Reshaping a minibinder against a DUF4038 protein

The surface this binder covered ran along an exposed target strand, with a helix and the start of the chain on one side, a hydrophobic patch on the other, and a tryptophan-bearing loop at one end. It belonged to a DUF4038 domain-containing protein from Bacteroidota.

Target sequence: MTFGKLDREGVTKYFQDRKEKGFNVVQVMVLHSLNVTNVYGDKALVNEDVSKPLTTAGNNFNNPQEYDYWDHVDYTLDVAQKNGIYVAMVPVWGTNVSKGNKVSKEQAQQYAQFLADRYKNRTNII

The starting minibinder, 73 residues long: MDEKELLRFVLLLIEFMQENGDTEDDEESAEKIAREIPEIGKENGFDVKVEIELDDFDEDDDEFYLIEAAIRQ

Here is the predicted structure of the unmutated complex.
Amino acid sequence: MTFGKLDREGVTKYFQDRKEKGFNVVQVMVLHSLNVTNVYGDKALVNEDVSKPLTTAGNNFNNPQEYDYWDHVDYTLDVAQKNGIYVAMVPVWGTNVSKGNKVSKEQAQQYAQFLADRYKNRTNII
Amino acid sequence: MDEKELLRFVLLLIEFMQENGDTEDDEESAEKIAREIPEIGKENGFDVKVEIELDDFDEDDDEFYLIEAAIRQ
Repeated sequence: MTFGKLDREGVTKYFQDRKEKGFNVVQVMVLHSLNVTNVYGDKALVNEDVSKPLTTAGNNFNNPQEYDYWDHVDYTLDVAQKNGIYVAMVPVWGTNVSKGNKVSKEQAQQYAQFLADRYKNRTNII
Repeated sequence: MDEKELLRFVLLLIEFMQENGDTEDDEESAEKIAREIPEIGKENGFDVKVEIELDDFDEDDDEFYLIEAAIRQ
């Protein structure tokens, strides 16, 4: 699954279809590019810097100022869990790291820490 | 299915995939991993079916390959 292509309904249908077909492990690409924007127009990062996830307080879907890129990641992971599906996170597409030289080691470490802190209590994230 | 055994096996698969490099960039690498995972499953007491999801994003023709597994005991 490539995150950011699907709205909430599309995410729900995706994981329901995977469950119905017997899948229980799915890779999810979180950042396919450093300038990624999801279907709601939310940017994931400040200045294309993986060490600077663009988060806002709150997660109310009915308030666009609250519902950021990472709230939609949270929603996606919740739907996977409800369907009994393990998510293997691909934090960022490796081409942007290895081939582009766009991410320093320090930026990657800070991004990994952000993901670990945000998702530490979710038992279905690998 | 034993959920503890399943989780242990899923973690093993993720480690295996991470050690085998740039599967997201390369169809041949993804296909190799997809062939090897069922054999690893058999060795660990699981029947595993694997699909490769091809995903195409943006007008830059960015293509990447994502693994999905159906694991049964």

The binder's second strand paired with target N24 to Q27, its first strand faced target T2, K5, Y14 and R18, and its first helix lay against target Y86 and I126. Every gain, loss and structure described here is a computational estimate, not a measurement. Each step mutated the incumbent, meaning the best design so far. Mutated residues always belong to the binder, and the partners they touch belong to the target.

1. M17→F/K49→R/E51→K replaced a methionine resting on target Q27, a lysine grazing F23, and a glutamate that touched F23 and formed a salt bridge with R18. The variant came out behind in the prediction. R49 hydrogen-bonded to the backbone of target K21, but F17 had no lasting partner, and K51 put a positive charge beside R18. Repulsion there probably contributed.

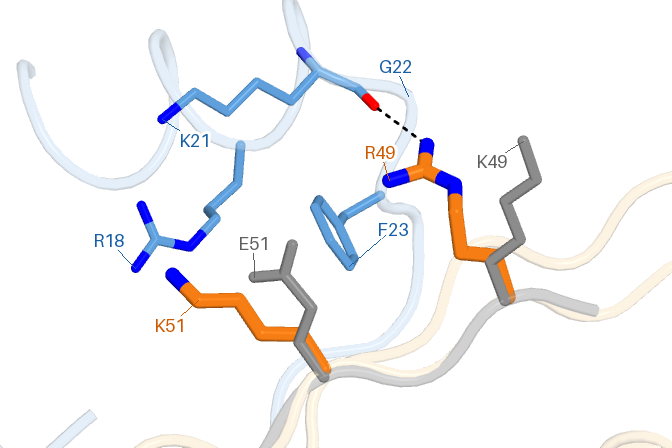
E51→K and K49→R near target R18, K21 and F23, with old side chains in gray, new ones in orange and target residues in blue. Dashes in these pictures mark polar contacts in a single prediction; a bond that most other predictions lack is treated as absent in the text.

2. K49→R/E51→I/D55→T/Y65→I changed the same lysine and glutamate, plus D55, which hydrogen-bonded to target T2, and Y65, which brushed Q27. This one finished far behind, and the binder could not be placed reliably. Removing two acids with polar partners may have been the cause.

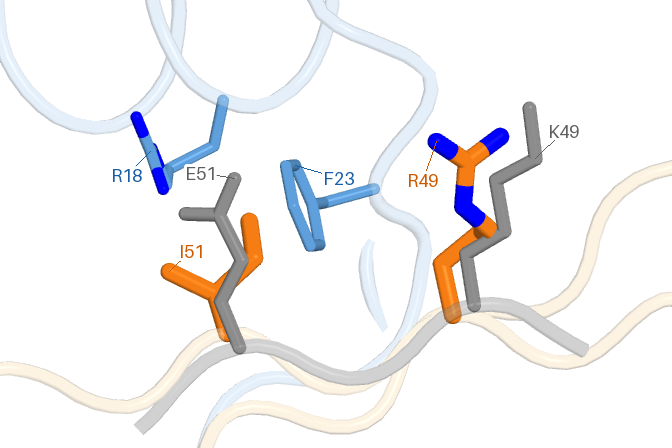
E51→I and K49→R, overlaid beside target R18 and F23.

3. I14→V/F64→M altered two hydrophobic residues: I14 sat against target A88 and I126, and F64 against M29, H32 and W93. The pair came out ahead in the prediction and became the incumbent. V14 kept only I126, while M64 kept M29 and W93 and exchanged H32 for T2. Binder F57 also reached target W93. A flexible methionine may have let its neighbor settle there, though neither mutation was tested alone.

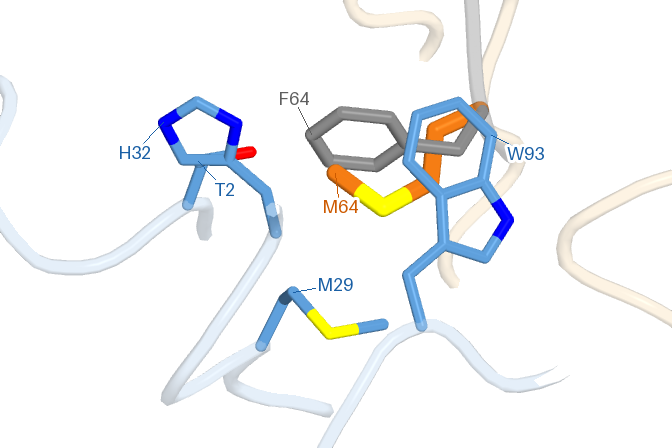
F64→M among target T2, M29, H32 and W93.

4. In F16→E/D25→T/D55→V, the phenylalanine had no regular partner, D25 hydrogen-bonded to target W93 and T95, and D55 bonded to T2 and paired with the charge of K5. The prediction put the variant far behind. E16 made no lasting contact, T25 only skimmed W93, and V55 hardly reached T2. Binder E53 and D56 lost hydrogen bonds too, suggesting that one or both aspartates had steadied the surrounding interface.

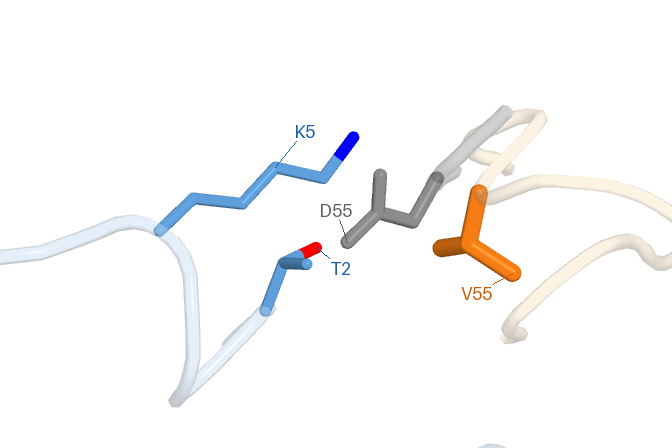
D55→V beside target T2 and K5.

5. E24→H/K49→R/E68→D involved E24, loosely near target M29 and V90, K49 at the edge of F23, and E68, which bonded to Y14 and R18 while lying on F23 and V26. The result came out ahead, and all three mutations were carried forward. H24 settled onto M29 and V90, and R49 engaged F23 and the K21 backbone. D68 kept the R18 salt bridge and traded the Y14 hydrogen bond for one to the Q27 backbone. Any of these closer fits could have helped.

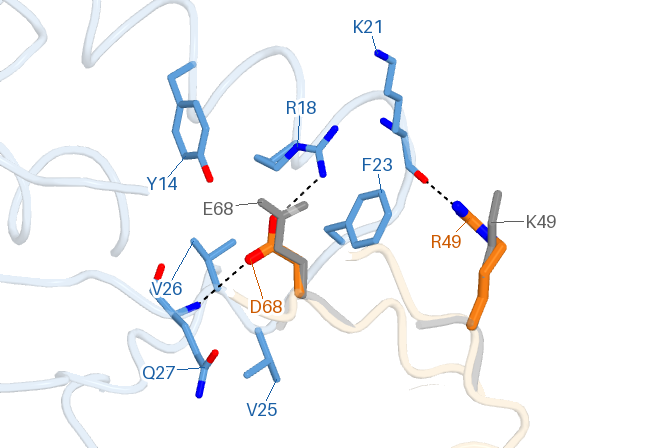
E68→D and K49→R with target Y14, R18, K21, F23 and Q27.

6. D55→I/E63→Q/M64→R replaced the aspartate holding target T2 and K5, a glutamate grazing W93, and the methionine against T2, M29 and W93. It fell far behind in the prediction. The binder shifted, leaving I55 on H32, Q63 without a partner and R64 just within reach of T95 and N96. Putting a hydrophobic group in a polar site and a charge in a hydrophobic one probably suited neither.

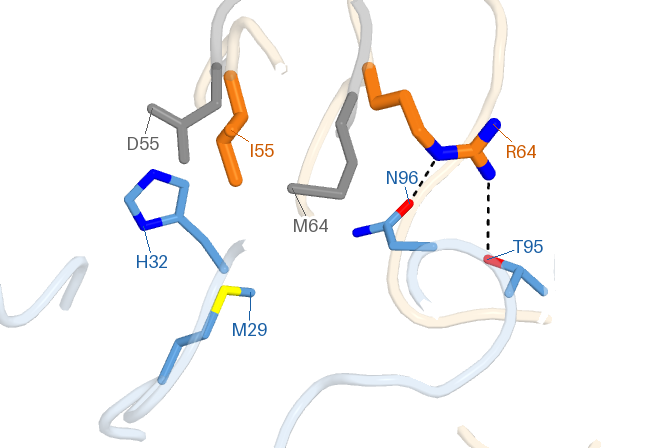
D55→I and M64→R, overlaid near target M29, H32, T95 and N96.

7. Before V14→F/H24→I/E53→Y, the valine touched target A88 and I126, the histidine touched M29 and V90, and the glutamate hydrogen-bonded to Y14 and the M1 backbone. The variant trailed the incumbent by a wide margin. In a displaced pose, F14 kept A88, I24 lost its partners and Y53 leaned on T2. The two large rings may not have fitted the earlier arrangement.

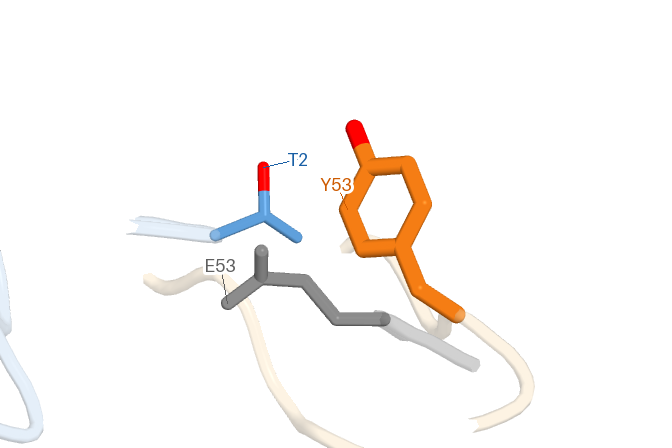
E53→Y, overlaid next to target T2.

8. E51→R/D56→E changed the glutamate paired with target R18 and an aspartate whose backbone hydrogen-bonded to K5. The prediction left this pair far behind. Neither new residue held a contact, and binder V14, M17 and H24 each lost some packing. An arginine facing the target's arginine was a likely source of trouble.

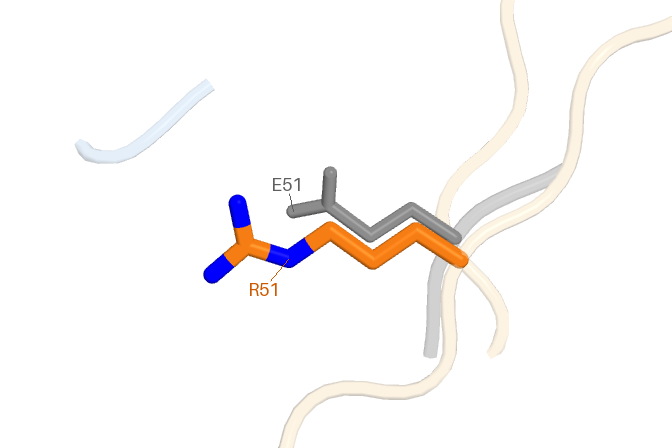
An overlay of the binder's E51→R mutation.

9. E51→A/L66→K took away the same partner of target R18, along with a leucine resting on target M1 and Q27. It came out far behind, with no dependable placement on the target. Alanine cannot form a salt bridge, and lysine brings a charge to a site that had held a hydrocarbon, so either could have been costly.

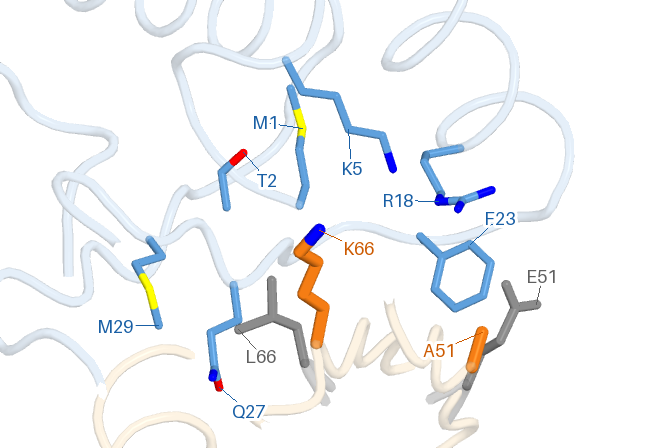
L66→K and E51→A with target M1, R18, F23, Q27 and M29.

10. E3→L/E51→D/F57→N altered a glutamate grazing target Y86, the glutamate at R18 and F23, and a phenylalanine nestled among T2, K5, H32 and W93. The design landed far behind in the prediction. The binder moved, L3 met Y86, and D51 kept the salt bridge but left F23. N57 had no steady partner. Keeping the charge at 51 was not enough, perhaps because the ring at 57 was gone.

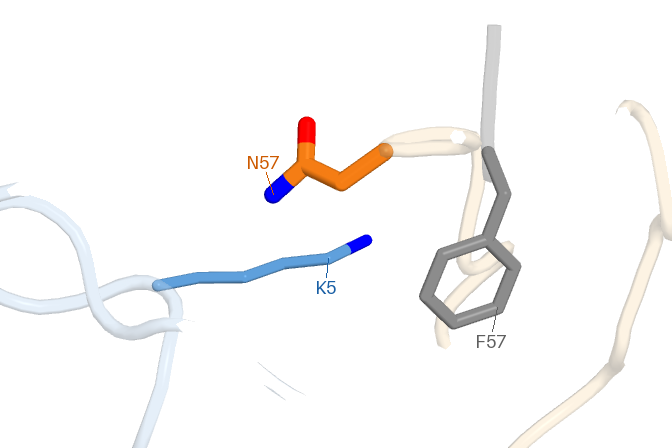
F57→N, overlaid near target K5.

11. E51→L/D55→I/D56→F/F57→D rewrote much of the first strand, whose old residues engaged target R18, F23, T2, K5, H32 and W93. This variant also ended far behind. No trustworthy pose emerged, plausibly because the strand's pattern of acidic and hydrophobic side chains had been inverted.

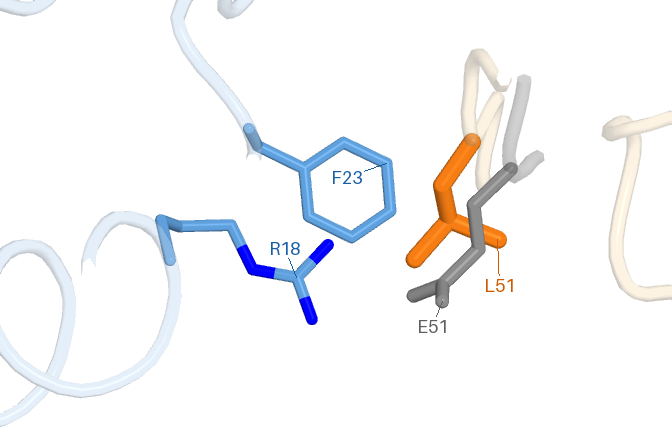
E51→L, overlaid beside target R18 and F23.

12. V50→I/L66→Q/A69→S changed a valine that brushed target F23, the leucine on target M1 and Q27, and an alanine whose backbone paired with N24 and V25. The outcome was far behind the incumbent, and the binder's position was uncertain. Making the pairing strand more polar at two sites may have undermined its packing.

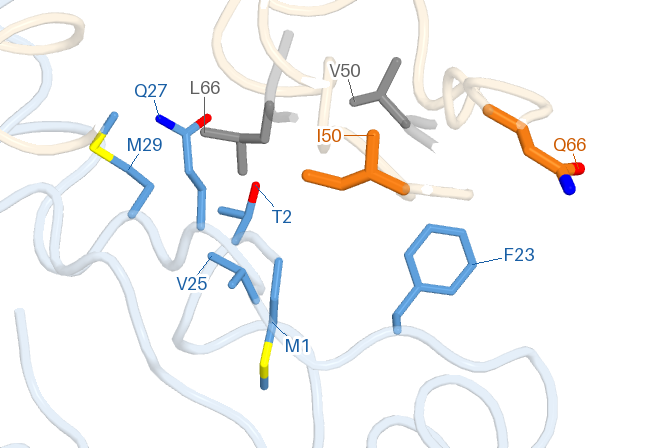
L66→Q and V50→I, overlaid with target M1, F23, Q27 and M29.

13. H24→V/F57→S/D68→E replaced the histidine on target M29 and V90, the phenylalanine by H32 and W93, and the aspartate paired with R18. In the prediction it came out far behind. V24 and S57 had no lasting contacts, and the binder shifted so that E68 met target M1 instead. Glutamate at 68 had reached R18 in the starting design, which makes the two lost rings the likelier cause.

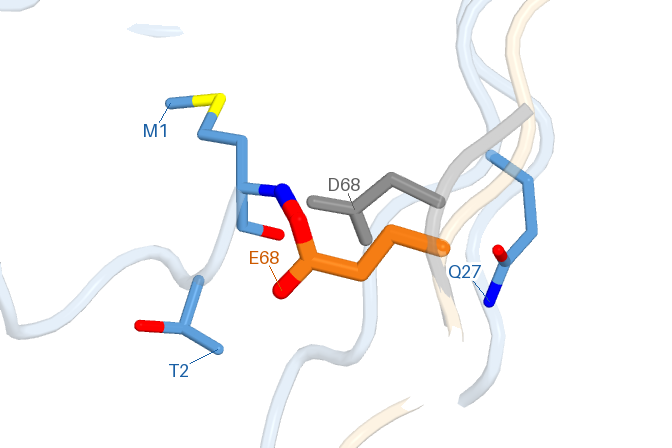
D68→E, overlaid near target M1, T2 and Q27.

14. V10→I/D68→T enlarged a valine set against target V25, Y86 and I126 and neutralized the aspartate at R18, F23 and V26. The pair dropped far behind and gave no reliable structure for the complex. A missing salt bridge, crowding under the helix, or both could account for that.

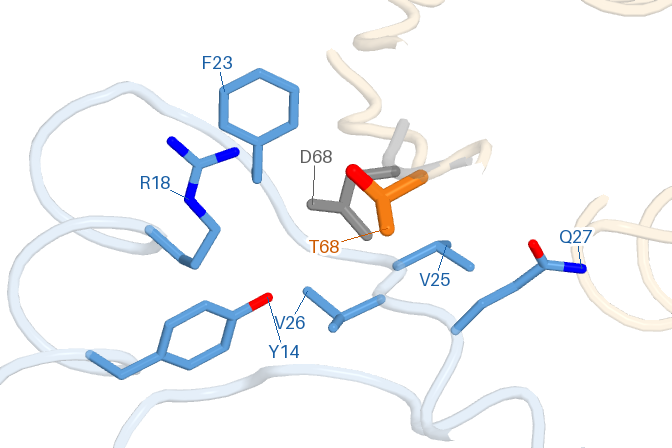
D68→T, overlaid among target Y14, R18, F23 and V26.

15. H24→V/I71→S changed the histidine on target M29 and V90 and an isoleucine whose backbone hydrogen-bonded to N24. The prediction placed it far behind. S71 kept that bond, but V24 merely brushed W93, and the binder's first helix traded contacts at target Y86 and I126 for others at N24. Valine may have been too short to fill the histidine's place.

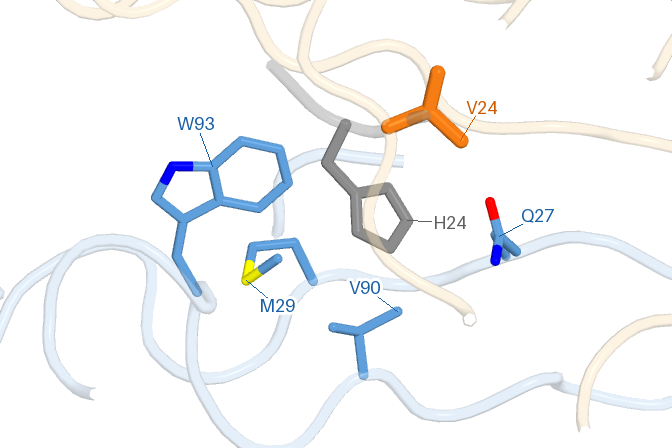
H24→V with target Q27, M29, V90 and W93.

16. D55→I/A69→L replaced the aspartate bonded to target T2 and K5 and the alanine paired with N24 and V25. The combination came out far behind. I55 ended up on W93, and the backbone of L69 paired with Q27, so the strand had slipped along the target. Losing the polar anchor at 55 may have allowed the slide.

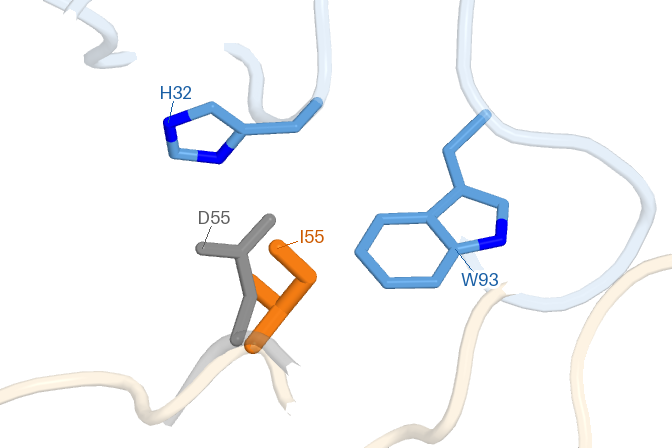
D55→I, overlaid near target H32 and W93.

17. V10→A/D68→F/A69→G shrank the valine on target V25, Y86 and I126, removed an acid facing R18, and trimmed the strand-pairing alanine. It too was far behind in the prediction. A10 retained only I126, and F68 took over the backbone pairing with N24 and V25, leaving G69 scarcely in contact. The lost charge and a glycine, which favors strands poorly, probably loosened the register.

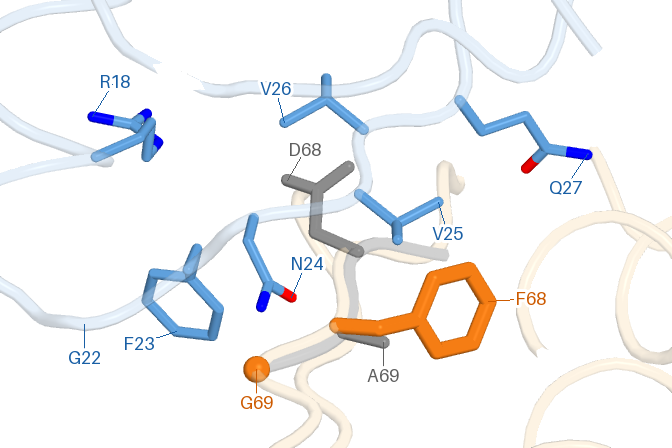
D68→F and A69→G along target R18 and G22 to Q27.

18. L7→I/E15→R/T23→G/A69→L changed a leucine on target Y86, two residues without regular partners, and again the alanine paired with N24 and V25. This set came out ahead in the prediction and became the incumbent. I7 stayed on Y86, while R15 and G23 still had no steady contacts. L69 kept the backbone pairing and added packing against V25. Binder E3 gained a hydrogen bond to target Y86, although binder V10 and V14 lost contacts. Leucine 69 had also appeared in step 16, so any benefit from it seemed to depend on its companions, perhaps on keeping D55.

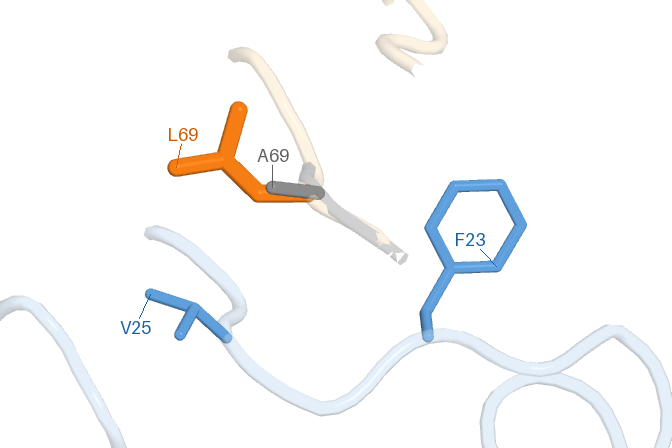
A69→L beside target F23 and V25.

19. E53→I/D55→V/D68→E changed three acids: E53 bonded to target M1 and Y14, D55 to T2 and K5, and D68 to R18. The variant came out behind. I53 only grazed R18, and V55 touched T2 without polar bonds. E68 kept the salt bridge and reached Y14, which apparently did not make up for the first strand's losses.

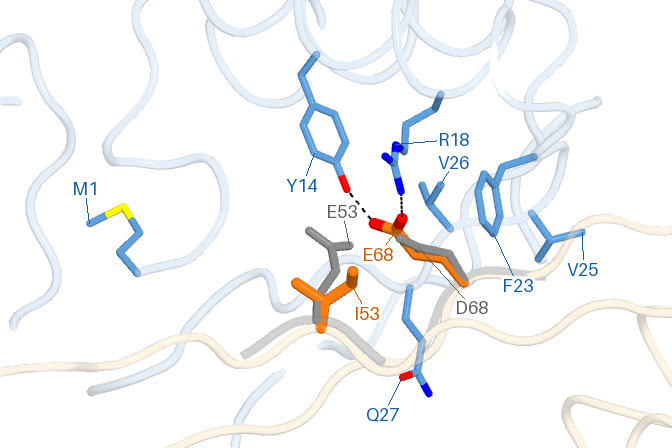
D68→E and E53→I with target M1, Y14, R18 and F23.

The best design was the one from step 18, far ahead of the start in the prediction and with a confidently modelled interface. It carried L7→I/I14→V/E15→R/T23→G/E24→H/K49→R/F64→M/E68→D/A69→L.

Final sequence: MDEKELIRFVLLLVRFMQENGDGHDDEESAEKIAREIPEIGKENGFDVRVEIELDDFDEDDDEMYLIDLAIRQ

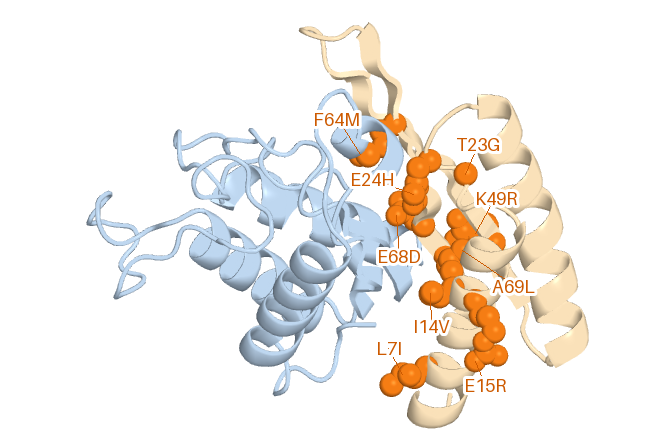
The final complex, with the target in pale blue, the binder in pale orange and side chains that differ from the start as orange spheres.

The predictions favored a binder whose residues 67 to 71 lay in register with target N24 to Q27, supported by acids on both strands. Binder E51 and an aspartate or glutamate at 68 paired with target R18, E53 bonded to target M1 and Y14, and D55 held T2 and K5. Every variant that changed 51 or 55 came out behind, although each carried other mutations as well.

Around that polar network, the predictions favored close packing. That meant phenylalanine at 57 and a hydrophobic residue such as methionine at 64 by target W93, leucine at 66 by M1 and Q27, and histidine at 24 by V90, with binder D25 hydrogen-bonding to target W93 and T95. Aliphatic side chains at 6, 7, 10, 11 and 69 covered target Y86, I126 and V25. The computed results argued against a positive charge facing target R18, hydrophobic replacements for the acids, and polar or charged side chains at binder 57, 64 or 66. Because no mutation was made alone, these preferences remain inferences from combinations.